Q: What are the two sequences?

A: The target is a DUF4760 domain-containing protein from Gammaproteobacteria: MEELSKSTVTLLGVVVGWLLGQGSELLRSHLKNRKLVGALNSELKDLQAHLETSMERCAKSINADDAPRATIWPHAITHPVYTQYYPEICLHITGDQRLSINSIYGHIATFNQRLSGEYDPQTIKRGLFLAYVDAKWAYELIGYHFRYNGKQKLADDEAKIREINTDFQRFADKI

The starting design is a 64-residue minibinder: RRRRRRRRRRRRRREFDDLLIELIEAYNEESDDDDDDDDESVEEYQEAFAELLISYHRFQYFEA

Predicted structure:
């Protein structure tokens, strides 16, 4: 073999090694992004159950004859995957998905803020009702997110909005 | 006749909250009055309620 042939084989080996390294890194990055999106989706499913429990506690506290008690006060809802990883996740999902996710977690953030608000005995049930409104919106938005992947908006579904509206009206005489 | 002050078109969460409560209170007072002539007023309250809920969601969703 000529020395130029040895040099050519060595350069080809370096280039091939570099290409395999690039391909391996692309695969690793893709799998990591799938894991993060999967973790966010798992959090959203867990949040549906938590929101349902929170709505039940809001309703019980509103319907009680006395002032709401600490034992049935709804708990704040935590979302560690969104908090820690959403800045990375949002780079790898569609604009429609980002808007859907942002509206869900926006309502959850407002729900949590209402739970920590200061209320008088005359306003506490109104505060709980408004927390219920935000929890219900977040709950229904999660369902829409999974069904339509952000491509259809809950606000455009007239029949569903009337259903949600009817749910809120059952508290009208208590707040 | 009367001059109207310019409205500031800033919607805040507090403004939506107050409007929602007032609408529920008005709806509750109307639903206690079983007058046959008022069927269309109940429908009007239901539509206003739905419009307010959609506006509230869009405020949270789009963030000015």
């Amino acid at each position: 073999m000529e020395e130029l042939s040895k040099s050519t084989v060595t350069l080809l080996g370096v280039v091939v090694g570099w290409l395999l390294g690039q391909g391996s890194e692309l695969l690793r990055s893709h799998l990591k992004n799938r894991k993060l999106v999967g973790a966010l989706n798992s959090e959203l499913k867990d949040l549906q159950a938590h929101l349902e429990t929170s709505m039940e506690r809001c309703a019980k506290s509103i319907n009680a004859d006395d002032a709401p008690r600490a034992t049935i006060w709804p708990h704040a809802i935590t979302h560690p995957v969104y908090t820690q990883y959403y800045p990375e996740i949002c780079l790898h999902i569609t604009g429609d998905q980002r808007l859907s996710i942002n509206s869900i977690y926006g309502h959850i953030a407002t729900f949590n803020q209402r739970l920590s608000g200061e209320y008088d005995p005359q306003t506490i049930k109104r505060g709980l009702f408004l927390a219920y409104v935000d929890a219900k919106w977040a709950y229904e938005l999660i369902g829409y997110h999974f069904r339509y992947n952000g491509k259809q908006k809950l606000a455009d579904d007239e029949a569903k909005i009337r259903e949600i509206n009817t749910d809120f009206q059952r508290f009208a005489d208590k707040i | 006749r009367r001059r109207r002050r310019r409205r500031r078109r800033r919607r805040r969460r507090r403004e939506f909250d107050d409007l929602l409560i007032e609408l529920i209170e008005a709806y509750n007072e109307e639903s206690d009055d079983d007058d046959d002539d008022d069927d269309e007023s109940v429908e009007e309250y239901q539509e206003a309620f739905a419009e307010l809920l959609i506006s509230y969601h869009r405020f949270q969703y789009f963030e000015a």

Q: Where is the site?

A: It is a mostly helical surface between target Ser103 and Ile175, mixing hydrophobic, polar and charged side chains. The starting design has no reliable placement on it. All structures and changes in binding here come from prediction, not from experiment.

Q: What does the first round's mutation, I24L, do?

A: Predicted affinity increases, and this becomes the running best. The binder now settles into place, with Leu24 in its first helix against target Phe129, Gln169, Ala172 and Ile175. Leucine branches farther from the backbone than isoleucine, which may suit both the helix and this largely hydrophobic patch.

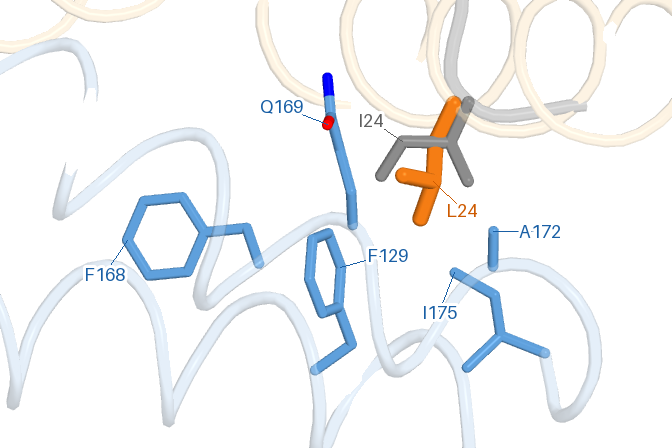
I24L by target Phe129, Gln169, Ala172 and Ile175, with the old side chain gray, the new one orange and target residues blue. Only one of the repeated predictions is pictured each time, with dashes for its possible hydrogen bonds; the text counts only contacts that most of the models share.

Q: What about L24H+Y56F?

A: Predicted affinity decreases sharply, and the placement becomes uncertain. Histidine brings a polar ring to Leu24's patch. In the binder's second helix, Tyr56 lies against target His107 and Asp134 and hydrogen-bonds to Arg114 and Asp134, using a hydroxyl that phenylalanine lacks. Either change could be responsible.

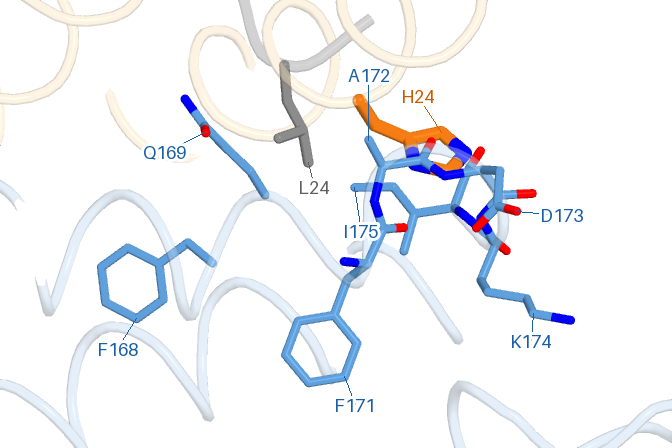
L24H, laid onto the earlier design's pose, near target Phe168, Gln169, Ala172 and Ile175.

Q: And R58L+Q60R?

A: The pair decreases predicted affinity and leaves the pose in doubt. Leucine cannot keep binder Arg58's salt bridge with target Asp156. Binder Gln60 touches target His107 and hydrogen-bonds to Thr110, where a longer, charged arginine may fit poorly. The two effects cannot be separated.

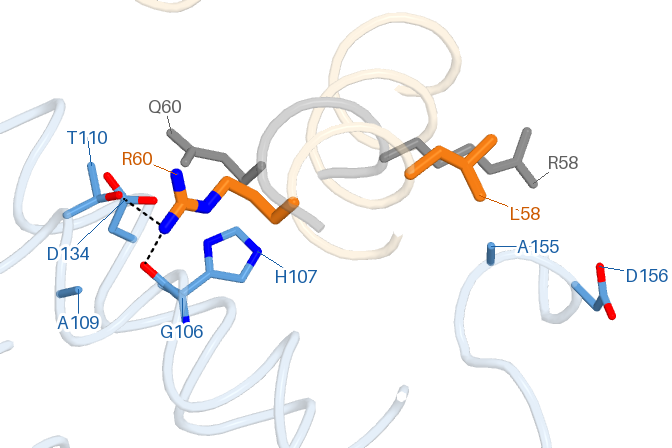
R58L+Q60R near target His107, Thr110 and Asp156.

Q: What happens with H57L?

A: There is a large decrease in predicted affinity, with no dependable pose. Binder His57, in the second helix, hydrogen-bonds to target His107 and rests against it, Trp137 and Leu141. Leucine is hydrophobic but offers neither a flat ring nor a side-chain hydrogen bond, so one or both probably matter.

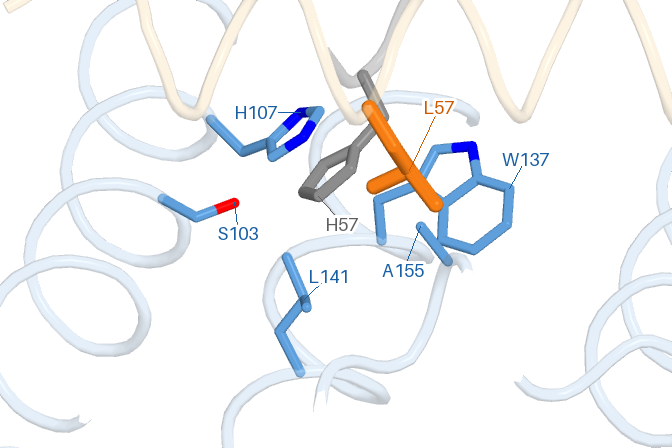
H57L near target His107, Trp137 and Leu141.

Q: How does Q46K+Y61N fare?

A: Predicted affinity increases, and both second-helix mutations join the running best. Lys46 keeps the backbone hydrogen bond to target Asn165 but loses glutamine's bond to Gln169. Tyr61 only touches target Ser103, whereas the smaller Asn61 also hydrogen-bonds to it. Binder Leu20 gains contact with target Leu130 too. The new bond may help, but neither mutation is tested alone.

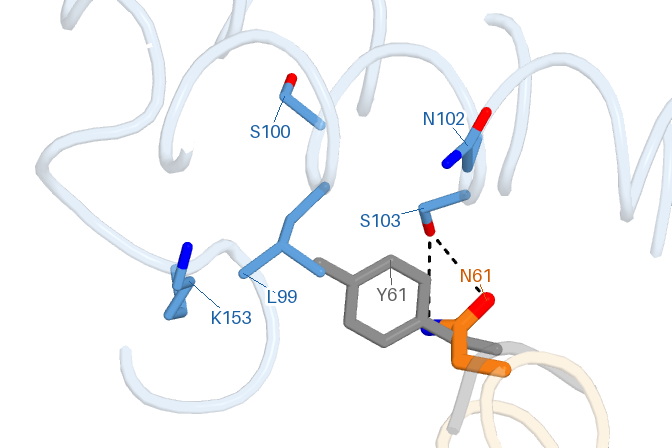
Y61N near target Ser100, Asn102 and Ser103.

Q: What does H57L do in this background?

A: Again predicted affinity decreases steeply. Binder His57 still bonds to target His107 and contacts Trp137 and Leu141, and with leucine the model cannot place the binder reliably.

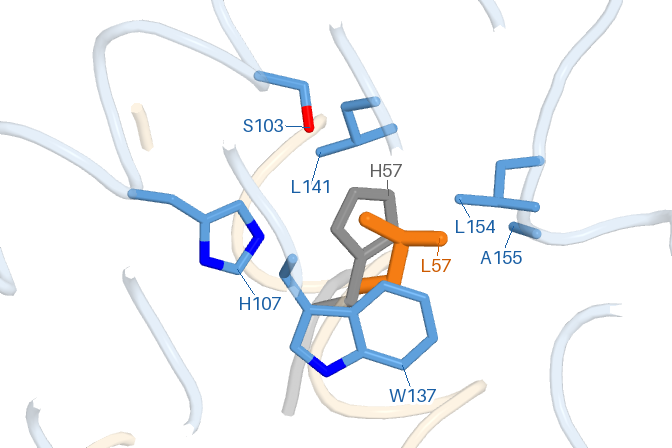
H57L beside target Ser103, His107, Trp137 and Leu141.

Q: What about L24W?

A: Predicted affinity decreases greatly, and the pose is no longer trustworthy. Tryptophan is much bulkier than leucine and probably cannot fit among target Phe129, Gln169, Ala172 and Ile175. Hydrophobicity alone does not seem to be enough.

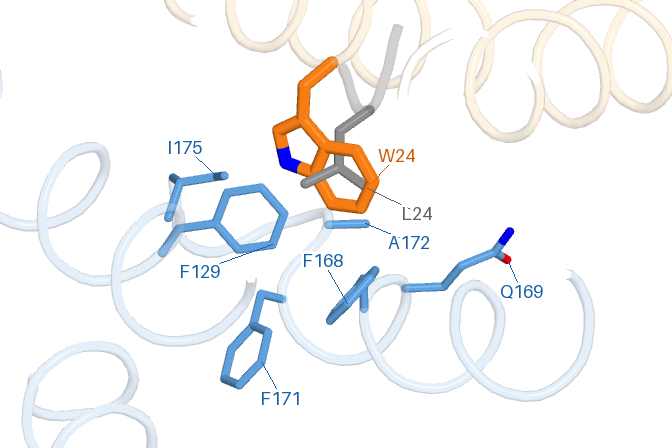
L24W among target Phe129, Gln169, Ala172 and Ile175.

Q: And F49L+A50S, in the second helix?

A: Together they decrease predicted affinity. Binder Phe49 lies against target Asn165 and Phe168, while leucine reaches only Asn165. Ser50, like alanine, just grazes target Ile161 and Asn165, and now also Arg162. Binder Leu20 shifts from target Leu130 to Phe129. The lost contact between aromatic rings is a plausible cause, though the pair cannot establish it.

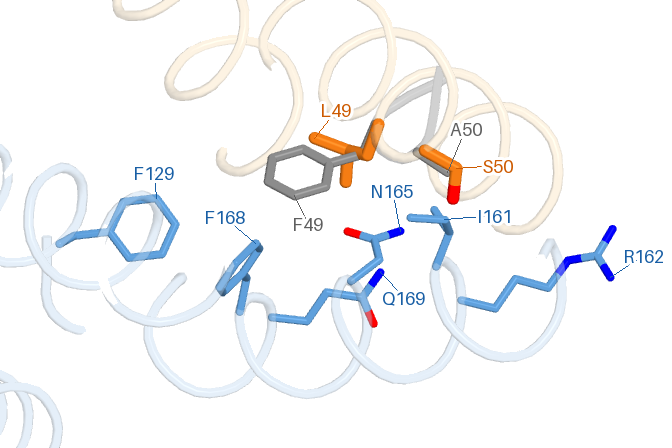
F49L+A50S near target Ile161, Asn165 and Phe168.

Q: What does A50S do alone?

A: It increases predicted affinity and is carried forward. Where alanine only brushes target Ile161 and Asn165, serine hydrogen-bonds to Asn165, adding a polar contact with little extra bulk. That bond is absent alongside Leu49, so the previous decrease probably comes from F49L or its effect on the serine.

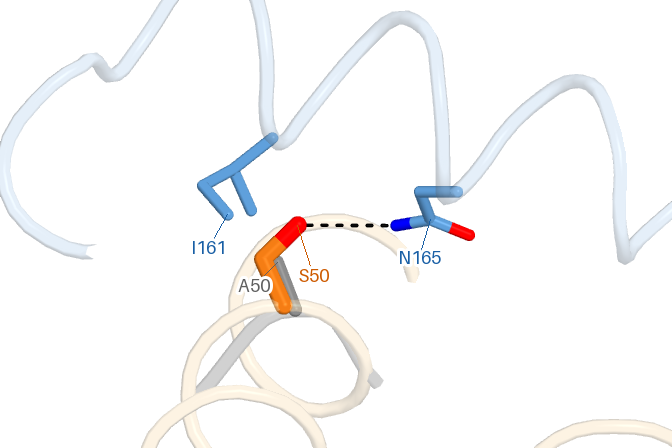
A50S beside target Ile161 and Asn165.

Q: How about I54T+Q60M?

A: A large decrease in predicted affinity follows, and the binder has no clear placement. Its Ile54 sits against target Ala155 and Ile161, where threonine would offer less hydrophobic surface. Methionine lacks the amide through which binder Gln60 bonds to target Thr110. Either loss could matter.

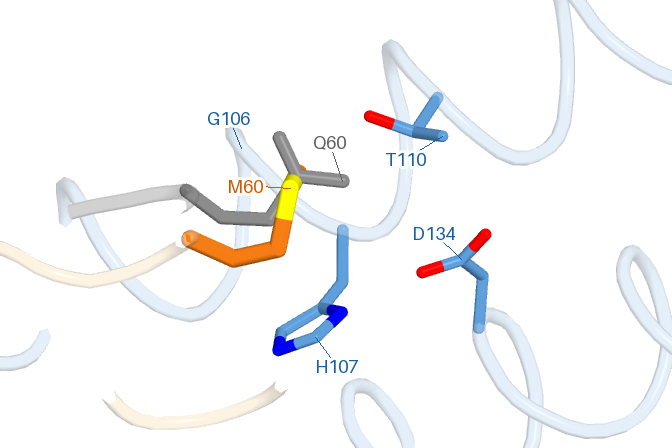
Q60M near target Gly106, His107 and Thr110.

Q: What comes of R9H+Y45H?

A: Predicted affinity increases, and both mutations are kept. Neither position, one in each binder helix, touches the target consistently before or after, so direct contacts do not explain this. Elsewhere, binder Ile21 gains target Ile175, and Leu24 trades Gln169 for Phe168 and Phe171, which suggests an indirect shift toward more hydrophobic packing.

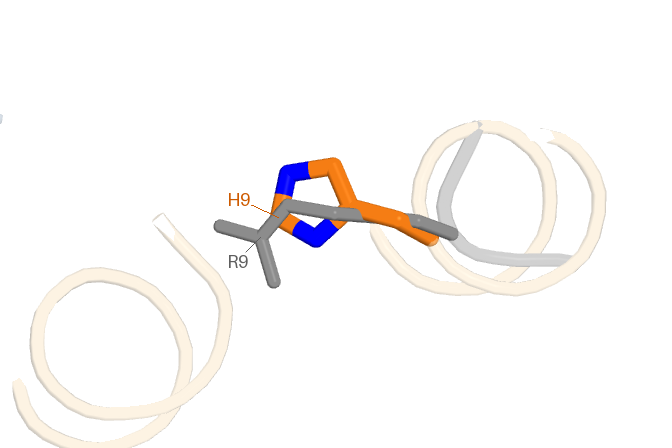
R9H, with no target residue close enough to be drawn.

Q: And R12V+L53S?

A: Predicted affinity decreases heavily, leaving the pose unresolved. Binder Arg12 has no lasting target contact, whereas Leu53 nestles against target Asn165 and Phe168. A small, polar serine would give up much of that packing, making it the likelier cause, although valine could also disturb the first helix.

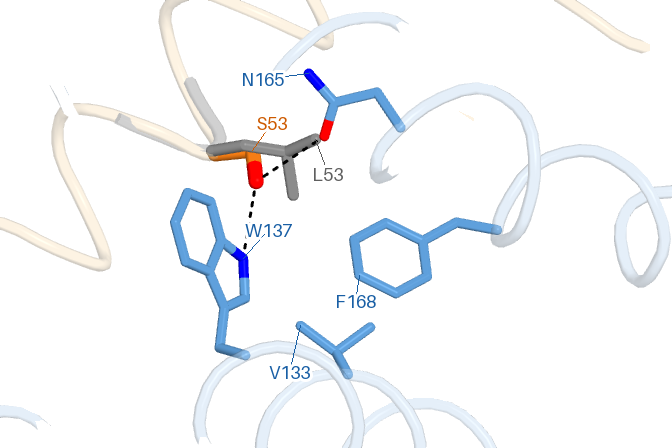
L53S near target Val133, Trp137, Asn165 and Phe168.

Q: What does H57L do on the current running best?

A: The decrease in predicted affinity is large here too, and the pose is again uncertain. The intervening mutations evidently do not make up for binder His57's bond to target His107 and its fit against Trp137 and Leu141.

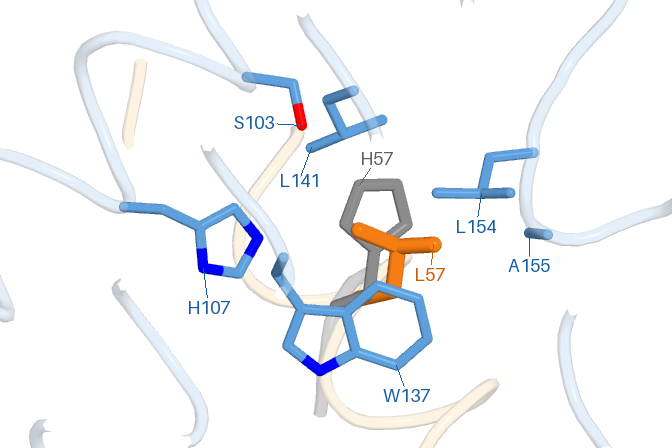
H57L with target His107, Trp137, Leu141 and Leu154.

Q: What about F49I?

A: Predicted affinity decreases. Like leucine, isoleucine keeps contact with target Asn165 but misses Phe168. Binder Leu20 and Ile21 also lose target Leu130, while Leu20 gains Phe129 and Leu24 swaps Phe168 for Gln169. Phenylalanine's ring appears to provide a reach that these aliphatic side chains lack.

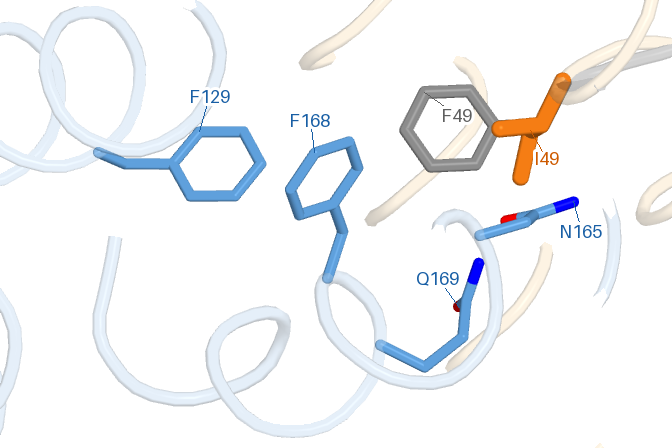
F49I near target Phe129, Asn165 and Phe168.

Q: And I54T+H57L?

A: This combination decreases predicted affinity sharply, and no reliable pose emerges. It replaces the binder residue lying against target Ala155 and Ile161, along with the one bonded to His107. Since H57L alone has a similarly large effect, the round says little about threonine.

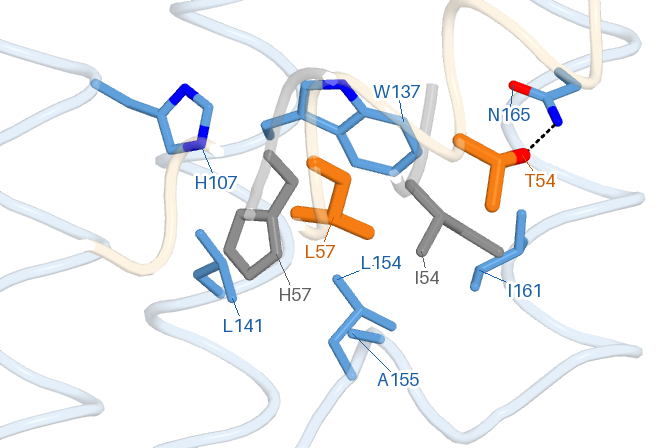
I54T+H57L near target His107, Trp137, Ala155 and Ile161.

Q: How does E43Y+K46L turn out?

A: Predicted affinity decreases. Binder Glu43 forms a salt bridge with target Arg162, while tyrosine finds no stable partner. Leu46 keeps the backbone bond to target Asn165, but exchanges lysine's packing there and its current hydrogen bond to Thr166 for contact with Gln169. Binder Ile21 loses target Ile175, and Leu24 trades Phe168 and Phe171 for Gln169. Both mutations remove polar interactions, so either may contribute.

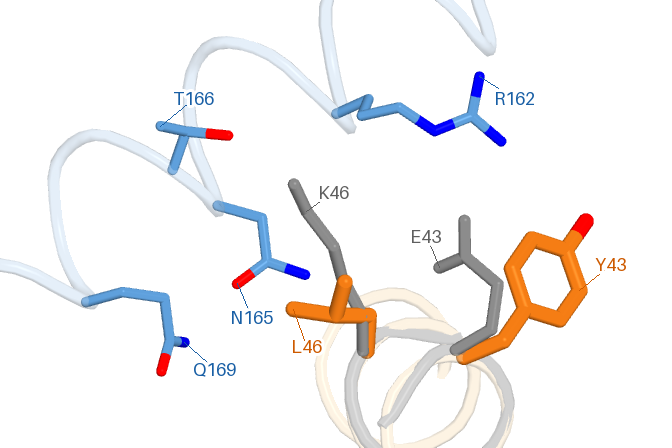
E43Y+K46L near target Arg162, Asn165, Thr166 and Gln169.

Q: Which design is best overall?

A: It carries R9H+I24L+Y45H+Q46K+A50S+Y61N, with a confidently modelled interface and a large increase in predicted affinity over the start: RRRRRRRRHRRRRREFDDLLIELLEAYNEESDDDDDDDDESVEEHKEAFSELLISYHRFQNFEA

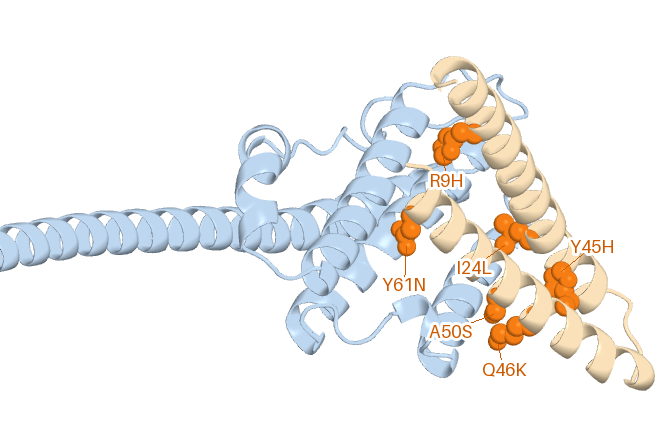
The final complex, with the target pale blue, the binder pale orange and side chains that differ from the start as orange spheres.

Q: What does this target want from a binder?

A: The predictions favor hydrophobic side chains of the right shape, flanked by matched polar partners. Single mutations give the clearest evidence: leucine at binder position 24 against target Phe129 and Ile175, phenylalanine at 49 against Phe168, serine at 50 bonding to Asn165, and histidine at 57 bonding to His107 beside Trp137.

Paired mutations less firmly support hydrophobic binder residues Leu53 and Ile54, hydrogen bonds from Lys46, Tyr56, Gln60 and Asn61, and salt bridges from Glu43 and Arg58 to target Arg162 and Asp156. Binder Asp17 and Glu25 also pair with target Arg114 and Arg126, and Leu20 and Ile21 cover Leu130, but these positions are never varied.

The predictions argue against tryptophan or isoleucine at binder position 24, aliphatic replacements for Phe49, and trading a polar partner for a purely hydrophobic side chain, most consistently at His57.